# Pairing a minibinder with the edge of a recombinase sheet

An exposed β-strand poses a mixed chemical problem. Its backbone offers hydrogen bonds only to a well-aligned partner, while the side chains around it range from greasy to charged. Here that surface belongs to a resolvase/invertase-type recombinase catalytic domain-containing protein from Erysipelotrichaceae, and the partner is a 71-residue minibinder.

Target sequence: MKKFFVKRFLTVRFRKERKSFLKEERVVENQSRAWIHCRVSTESNRYLLHYQEKRLMSYCESENLKVVGVTKEVGLGKGPREYYISTIATIIRRKEIDYLVLYDWTRLLIFKDLYMEFKLFCEMYGVEIIDLSEI

Starting binder sequence: QEKELTKEEALEKAYEAAKSNGYDIKKIIIVEDEVIIELEDGTVLIVFLYVDEDGNVDPFIVHYYDLSLLQ

The two are predicted to dock like this:
């Protein structure tokens, strides 16, 4: 009983402390916030995730975008892709980012119709998708 | 058919995934079904572990630079 409550208390306290720090940071520093998503299709290409991330980080820096988080996916048929999409969608729905930054649109979804639906969803919440291949 | 990881297996798999992605781990804990990893730079990973139908463990890592998003 005590052990269980102590663990939950520590988790809540940790999040509250970081949340307070963030409020100060937002007021001073940032109007445009970016999330980066990277993906490669096979484990043998995992090294390309670092390349994608570096390219996207460099772009965000040049455009004065604050990167608030990163997701990196290896699509070897491992793990359901909907989990990555669900996590990103949750962040979008909370209106905590302004841009979702991708190396290209297939890093997010491989079917154009589904990508366009997701892009519309992003726009409903004030999030613009940046596809580096289209710049 | 669901397969479950022990706490030790979850820590091991999450640690391996973070190290293979080049992260410098400062602290690692489990809260419920999430592995939380504090990095040396003060940013945080949340690691989710999927177990597929063949029993393979598939880590999913979310790297937060802005910790207020951990709500």
């Amino acid at each position: 009983m005590k052990k269980f409550f102590v663990k939950r208390f520590l988790t809540v306290r940790f999040r509250k402390e970081r949340k307070s720090f963030l409020k100060e940071e937002r007021v001073v520093e940032n109007q445009s916030r970016a999330w980066i998503h990277c993906r490669v299709s096979t484990e043998s290409n995992r090294y390309l995730l670092h390349y994608q991330e570096k390219r996207l980080m460099s772009y965000c820096e040049s455009e004065n975008l604050k990167v608030v988080g990163v997701t990196k996916e290896v699509g070897l048929g491992k793990g359901p892709r909907e989990y990555y999409i669900s996590t990103i969608a949750t962040i979008i729905r909370r209106k905590e980012i302004d841009y979702l930054v991708l190396y290209d649109w297939t890093r997010l979804l491989i079917f154009k119709d589904l990508y366009m639906e997701f892009k519309l969803f992003c726009e409903m919440y004030g999030v613009e998708i940046i596809d580096l291949s289209e710049i | 058919q669901e397969k479950e990881l022990t706490k030790e297996e979850a820590l091991e798999k999450a640690y391996e995934a973070a190290k293979s992605n080049g992260y410098d781990i400062k602290k690692i804990i489990i809260v419920e079904d999430e592995v939380i990893i504090e990095l040396e730079d003060g940013t945080v990973l949340i690691v989710f572990l999927y177990v597929d139908e063949d029993g393979n463990v598939d880590p999913f890592i979310v790297h937060y630079y802005d910790l207020s998003l951990l709500q």

However plausible they look, all structures and binding effects described here are computed, not measured.

At the start, the binder's fourth strand and the loop after it run along the target, making backbone hydrogen bonds with target Val68 and Val70. Each mutant is made from, and compared with, the best design so far, called the parent. Residues belong to the binder unless marked as the target's.

## The loops and the polar rim

What is the expected binding outcome of Tyr23Glu with Leu67Pro, relative to the parent? Binding is likely much impaired. In the parent, these loop residues make a hydrogen bond to target Lys72 and a contact with target Arg18, respectively. The mutant cannot be placed reliably on the target, so the lost ring and proline's backbone constraint are only possible causes.

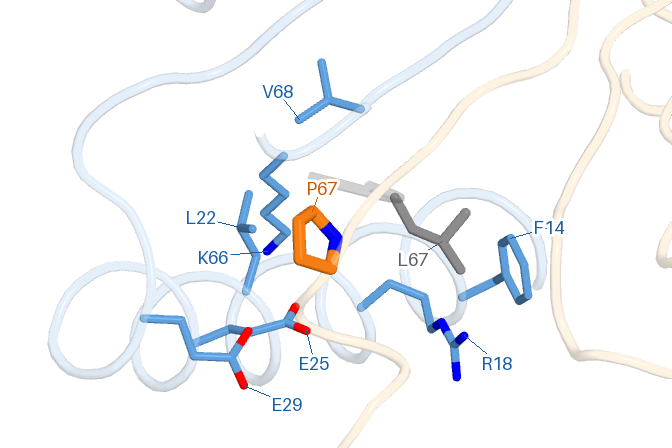
Leu67Pro is laid onto the parent's pose near target Arg18, Lys66 and Val68, with the old side chain gray, the new one orange and target residues blue. Throughout, dashed lines are the polar contacts of just the one model drawn; the description keeps to bonds found in a majority of the models.

Is the Asn21Asp and Ile36Lys mutant a poorer binder than the parent? No, it is predicted to be a better one. In the first helix, Asn21 donates or accepts a hydrogen bond at target Arg46, whereas Asp21 rests against that arginine and forms a salt bridge in a shifted pose. Position 36, in the second strand, has no lasting target contact either way. Charge pairing is the likelier explanation, though it is not isolated. Both replacements are carried forward.

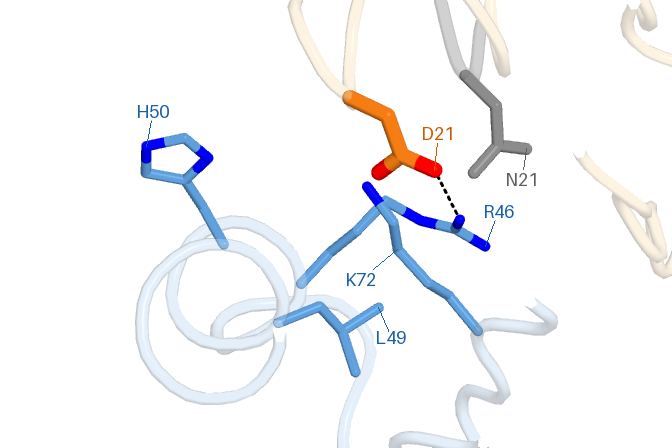
Asn21Asp is shown with target Arg46, Leu49, His50 and Lys72.

Is Gln1Arg with Glu4Met deleterious to binding? No, the pair is modelled as neutral. Position 1 has no settled partner before or after, and Met4 gives up the contact of Glu4 with target Phe5. This end of the binder seems to contribute little, and the parent is kept.

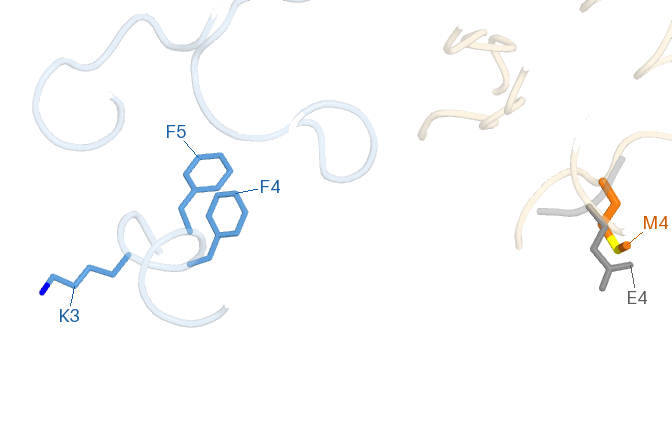
Glu4Met is shown near target Lys3, Phe4 and Phe5.

## The pairing strand and the scaffold behind it

Would Asp24Ser with Val62Arg make a stronger or a weaker candidate? Far weaker, the prediction suggests. Loop residue Asp24 has no regular partner, but Val62, in the fourth strand, nestles against target Trp35 and Thr71. No dependable complex emerges for the mutant. A long, charged side chain plausibly suits this largely nonpolar patch badly.

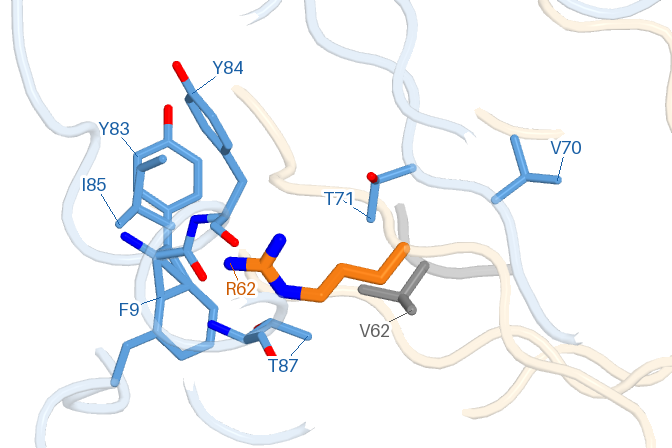
Val62Arg is laid onto the parent's pose near target Thr71, Tyr84 and Thr87.

How is Asp58Ser with Phe60Met expected to compare with the parent? Binding is likely improved. Asp58 loses its salt bridge to target Arg81, and Ser58 only grazes target Glu43 and Val74. Where Phe60 lies against target Thr71, Tyr84 and Thr87, the more flexible Met60 meets target Glu73 and Tyr84.

The binder shifts, and Ile61 gains a backbone hydrogen bond with target Lys72. Extended strand pairing may outweigh the side-chain contacts lost by Tyr50, His63 and Asp66, although neither replacement can be credited alone. Both enter the parent.

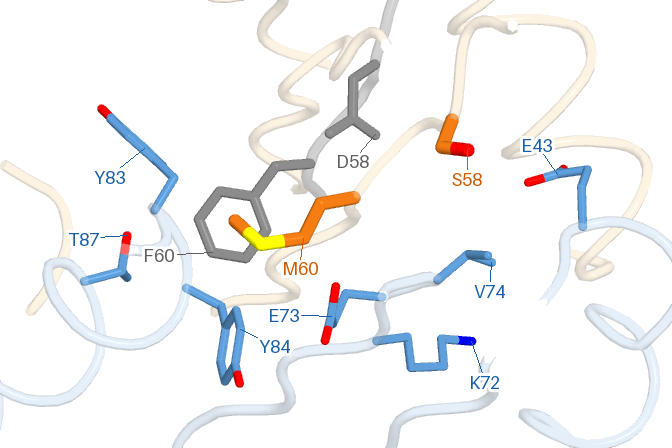
Phe60Met and Asp58Ser are shown with target Glu43, Glu73, Val74 and Tyr84.

Is the Ile61Tyr and Asp66Trp mutant a poorer binder? Yes, it is predicted to be much poorer. Tyr61 keeps the backbone bond to target Lys72. In the following loop, Trp66 touches target Lys66 and Val68 but lacks the backbone bond that Asp66 makes to that valine. The bulky ring may pull this end of the pairing out of line.

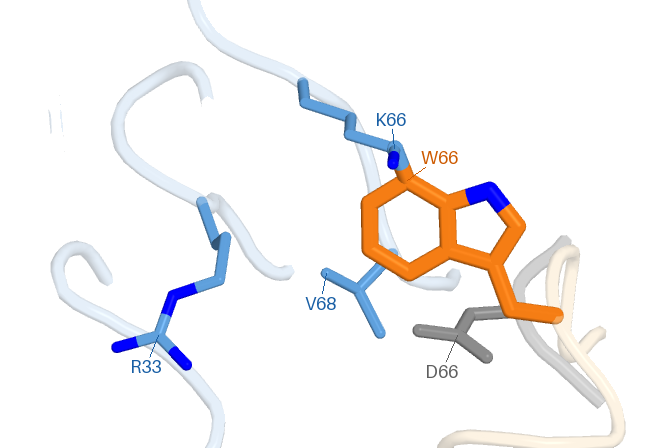
Asp66Trp is shown beside target Arg33, Lys66 and Val68.

Is Val62Lys with Tyr64Phe deleterious? Yes, severely so in the prediction. Both original residues contact target Trp35, and Val62 also reaches target Thr71 and Thr87. The mutant adopts a different pose in which neither position holds the target. The earlier arginine result points to positive charge at 62, though losing the hydroxyl of Tyr64 may contribute.

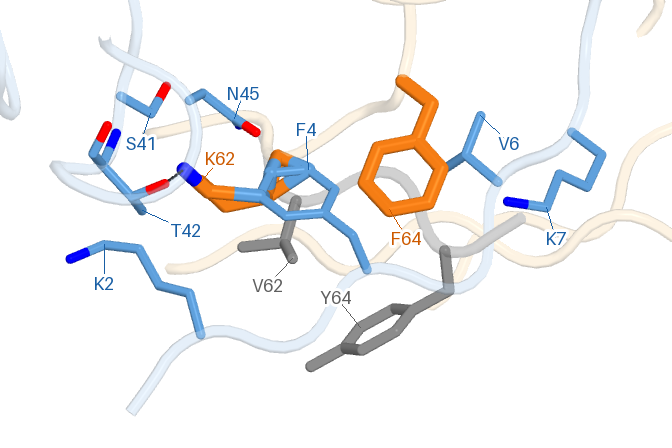
Val62Lys and Tyr64Phe are shown near target Phe4, Val6 and Thr42, with the parent laid onto the mutant's pose.

Would Phe48Glu with Pro59Asp be a stronger or a weaker candidate? It is expected to be far weaker. Phe48, in the third strand, leans on target Tyr83, and the backbone of Pro59 accepts a hydrogen bond from target Arg46. The mutant has no trustworthy placement. Two carboxylates, costly to strip of water, may be poor substitutes for these nonpolar rings.

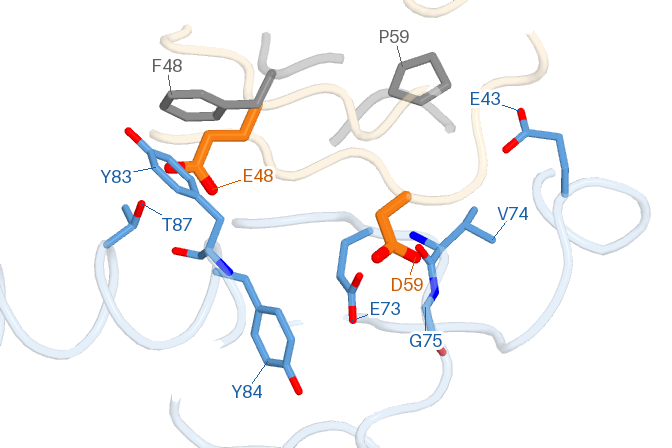
Phe48Glu and Pro59Asp are laid onto the parent's pose near target Glu43, Glu73 and Tyr83.

What outcome is expected for Ala10Ile with Leu11Phe? Binding is likely comparable to the parent's. Neither position in the first helix engages the target consistently, before or after, so the added hydrophobic bulk apparently has nothing to grip. Neither replacement is kept.

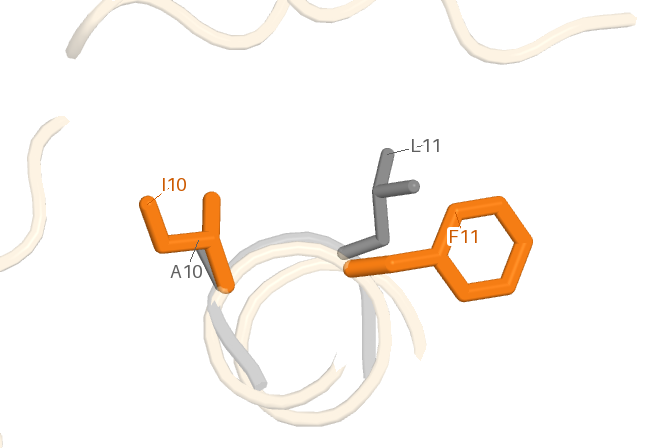
Ala10Ile and Leu11Phe are shown with no target residue close enough to draw.

Is the Ser58Met and Val62Tyr mutant a poorer binder? No, it is computed to be equivalent. Met58 makes fuller contact with target Val74, while Tyr62 retains target Trp35, Thr71 and Thr87 and adds target Ile88. Position 62 can evidently hold a large residue, which suggests that charge is the difficulty with arginine and lysine. The extra contacts bring no clear gain, and the parent stays.

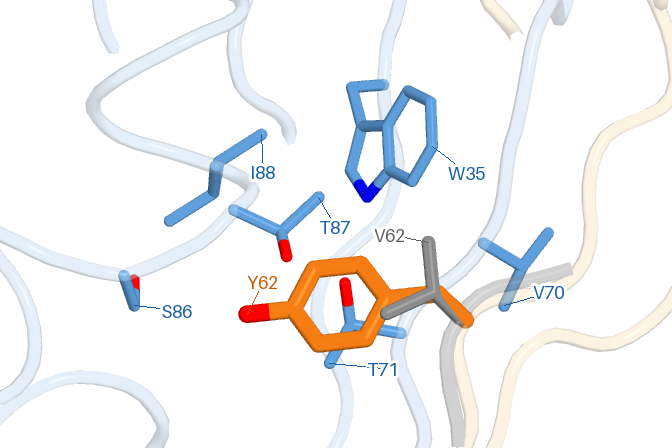
Val62Tyr is shown among target Trp35, Thr71, Thr87 and Ile88.

## The rim and the trailing loop

Is Asp21Gln with Tyr65Lys deleterious? No, it is predicted to be neutral. In this parent, Asp21 forms its salt bridge with target Lys72. Gln21 substitutes hydrogen bonds to that lysine and the backbone of target Arg46. Lys65 loses tyrosine's contact with target Val70 but keeps target Met57, Val67 and Val68, along with the backbone bond. Its methylene chain may stand in for the ring. The parent is unchanged.

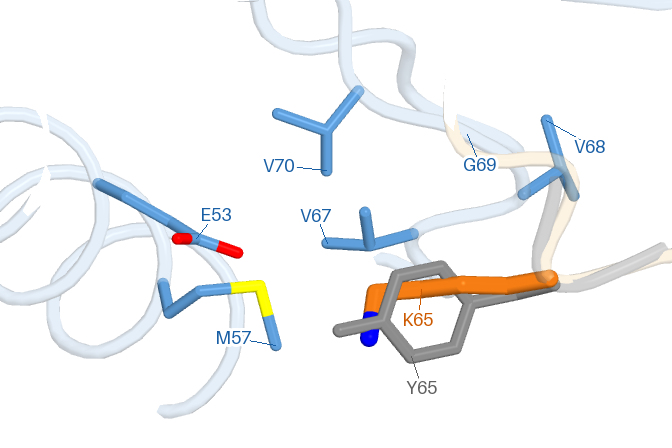
Tyr65Lys is shown with target Glu53, Met57, Val67 and Val68.

Would Tyr23Lys with Ile61Phe be a stronger or a weaker candidate? Weaker, it seems from the model. Tyr23 lies along target Lys72 and hydrogen-bonds to it, whereas Lys23 brings a like charge close. Asp21 also ends up near target Glu53, another like-charge pair. Phe61 keeps its backbone bond and adds contact with target Lys72, so repulsion is the more plausible cause.

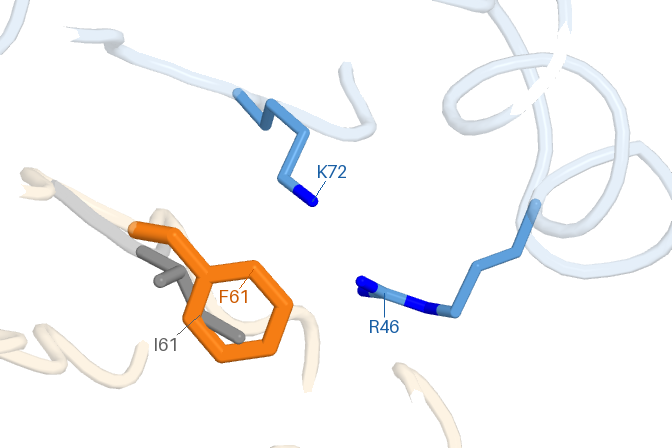
Ile61Phe is shown with target Arg46 and Lys72.

How is Asp21Glu with Leu69Tyr expected to fare? Binding is likely impaired. The longer Glu21 forms salt bridges with both target Arg46 and Lys72. In the trailing loop, Tyr69 gains target Ile97 and a hydrogen bond to the backbone of target Glu96, but loses leucine's contacts with target Trp35 and Ile91. That hydrophobic fit may be worth more than the new polar contacts.

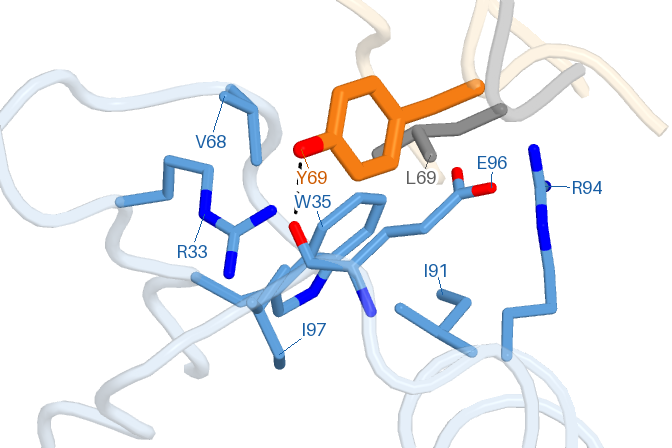
Leu69Tyr is shown among target Trp35, Ile91, Glu96 and Ile97.

Is the Tyr65Gln and Asp66Trp mutant a poorer binder? Yes, by a wide predicted margin. Gln65 holds on to target Val68 but loses target Met57, Val67 and Val70. Trp66 touches target Lys66 and again lacks the backbone bond to target Val68. The repeated loss casts suspicion on tryptophan, though reduced packing at 65 may add to it.

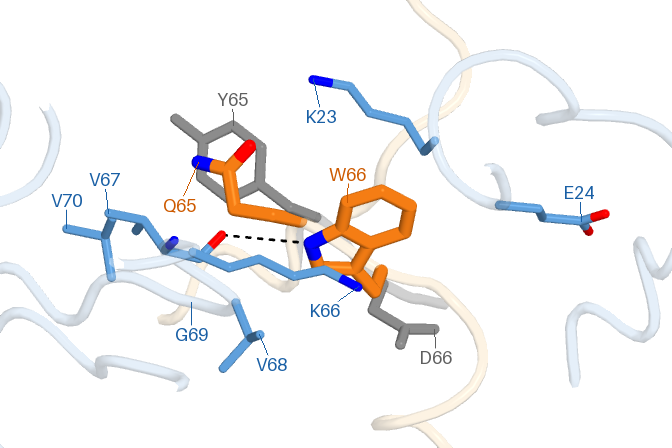
Tyr65Gln and Asp66Trp are shown along target Lys66, Val67, Val68 and Val70.

## The sheet face and its neighbours

Is Phe48Leu with His63Phe deleterious? Yes, it is modelled as strongly deleterious. Leu48 still meets target Tyr83, and Phe63 keeps histidine's backbone bond with target Val70. The binder shifts and Tyr23 stops resting on target Lys72, but that also happens in the neutral Asp21Gln and Tyr65Lys mutant. The contacts do not explain so large a loss.

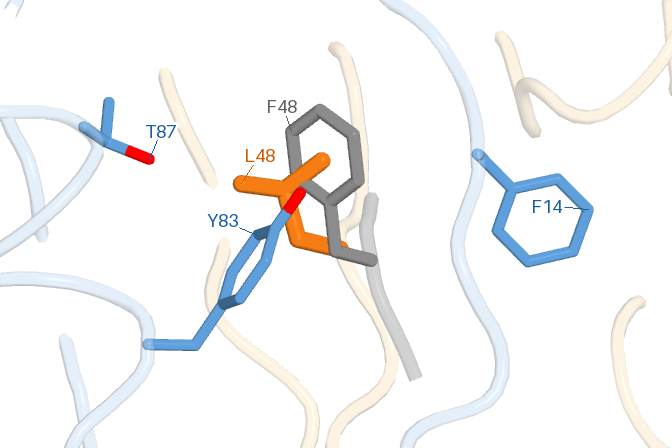
Phe48Leu is shown near target Phe14, Tyr83 and Thr87.

Would Phe48Ile with Tyr65Lys be a stronger or a weaker candidate? Neither, as it is predicted to be equivalent. Ile48 preserves the contact with target Tyr83, Tyr50 joins it there, and Lys65 retains all of tyrosine's partners. A ring thus seems dispensable at 48, hinting that His63Phe is the trouble in the preceding mutant. The parent is retained.

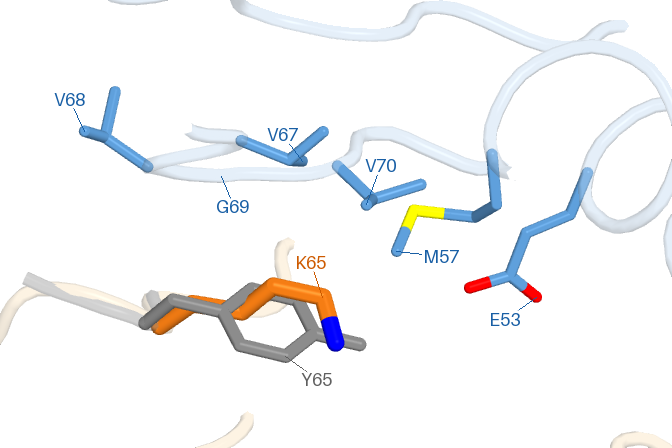
Tyr65Lys is shown beside target Met57, Val67, Val68 and Val70.

What outcome is expected for His63Asn with Leu69Asn? Binding is likely greatly impaired. In the parent, His63 pairs with the backbone of target Val70, and Leu69 sits among target Trp35, Val68, Ile91 and Glu96. No convincing complex is found for the mutant. A small amide probably replaces leucine poorly, but the change at 63 could also be responsible.

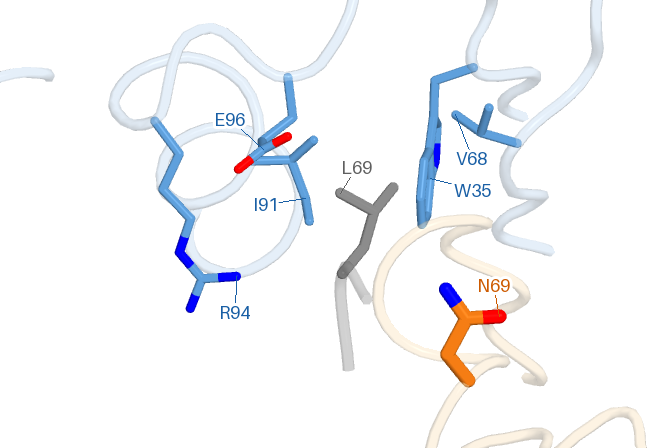
Leu69Asn is laid onto the parent's pose among target Trp35, Val68 and Ile91.

Is the Phe48Tyr and Met60Ala mutant a poorer binder? No, it is computed to be a better one. Tyr48 stays against target Tyr83, and Tyr50 regains contact with the same ring. Ala60 keeps target Glu73 while releasing target Tyr84. A smaller side chain may let the sheet settle more favorably, or the new hydroxyl may help, but the two effects are not separated. Both replacements are carried forward.

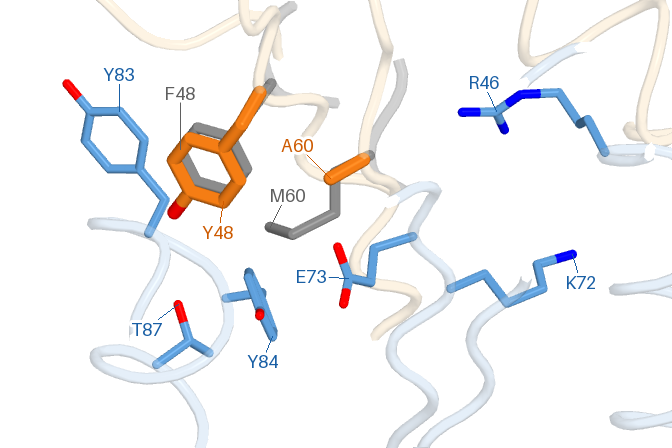
Met60Ala and Phe48Tyr are shown with target Glu73, Tyr83 and Tyr84.

Is Pro59Gly with Ala60Met deleterious? No, it is expected to be neutral. Gly59 trades proline's contacts with target Arg46 for a backbone bond with target Val74. Met60 reaches target Thr71 and Tyr84 as well as Glu73. Gains and losses may cancel, so a small residue at 60 is not clearly superior in every setting. The parent stands.

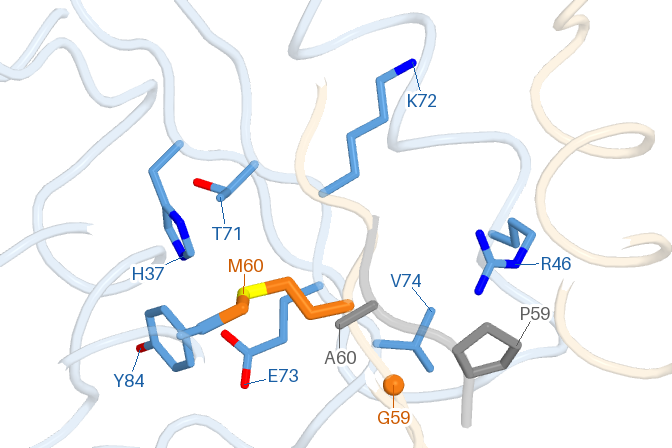
Ala60Met and Pro59Gly are shown with target Arg46, Thr71, Glu73, Val74 and Tyr84.

## The whole interface

The best design overall is the Phe48Tyr and Met60Ala mutant, which is predicted to bind far better than the starting binder. Relative to the start, it carries Asn21Asp, Ile36Lys, Phe48Tyr, Asp58Ser and Phe60Ala.

Final binder sequence: QEKELTKEEALEKAYEAAKSDGYDIKKIIIVEDEVKIELEDGTVLIVYLYVDEDGNVSPAIVHYYDLSLLQ

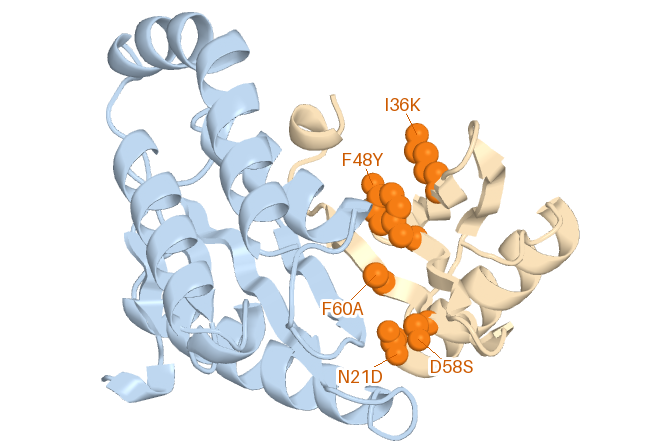
The final complex shows the target in pale blue and the binder in pale orange, with side chains that differ from the start as orange spheres.

The predictions favor a binder that extends the target's sheet. The backbones of Ile61 and His63 pair with target Lys72 and Val70, respectively, and those of Tyr65 and Asp66 with target Val68. Beside this seam, Val62, Tyr64 and Leu69 cover target Trp35. The favored choices are an uncharged packing residue at 62, valine or tyrosine, and leucine at 69. Position 65 appears to need enough hydrocarbon to reach target Met57 and Val67, which tyrosine and lysine both supply.

On the sheet face, the predictions favor tyrosines at 48 and 50 against target Tyr83, with alanine or methionine at 60. On the rim, they favor aspartate or glutamine at 21 and tyrosine at 23, facing target Arg46 and Lys72.

Because the replacements come in pairs, the cautions remain inferences. The predictions argue against positive charge at 62, either charge at 23, acids at 48 and 59 together, tryptophan at 66, proline at 67, and replacing His63 or Leu69. They favor preserving the backbone pairing and its hydrophobic cover over simply adding contacts.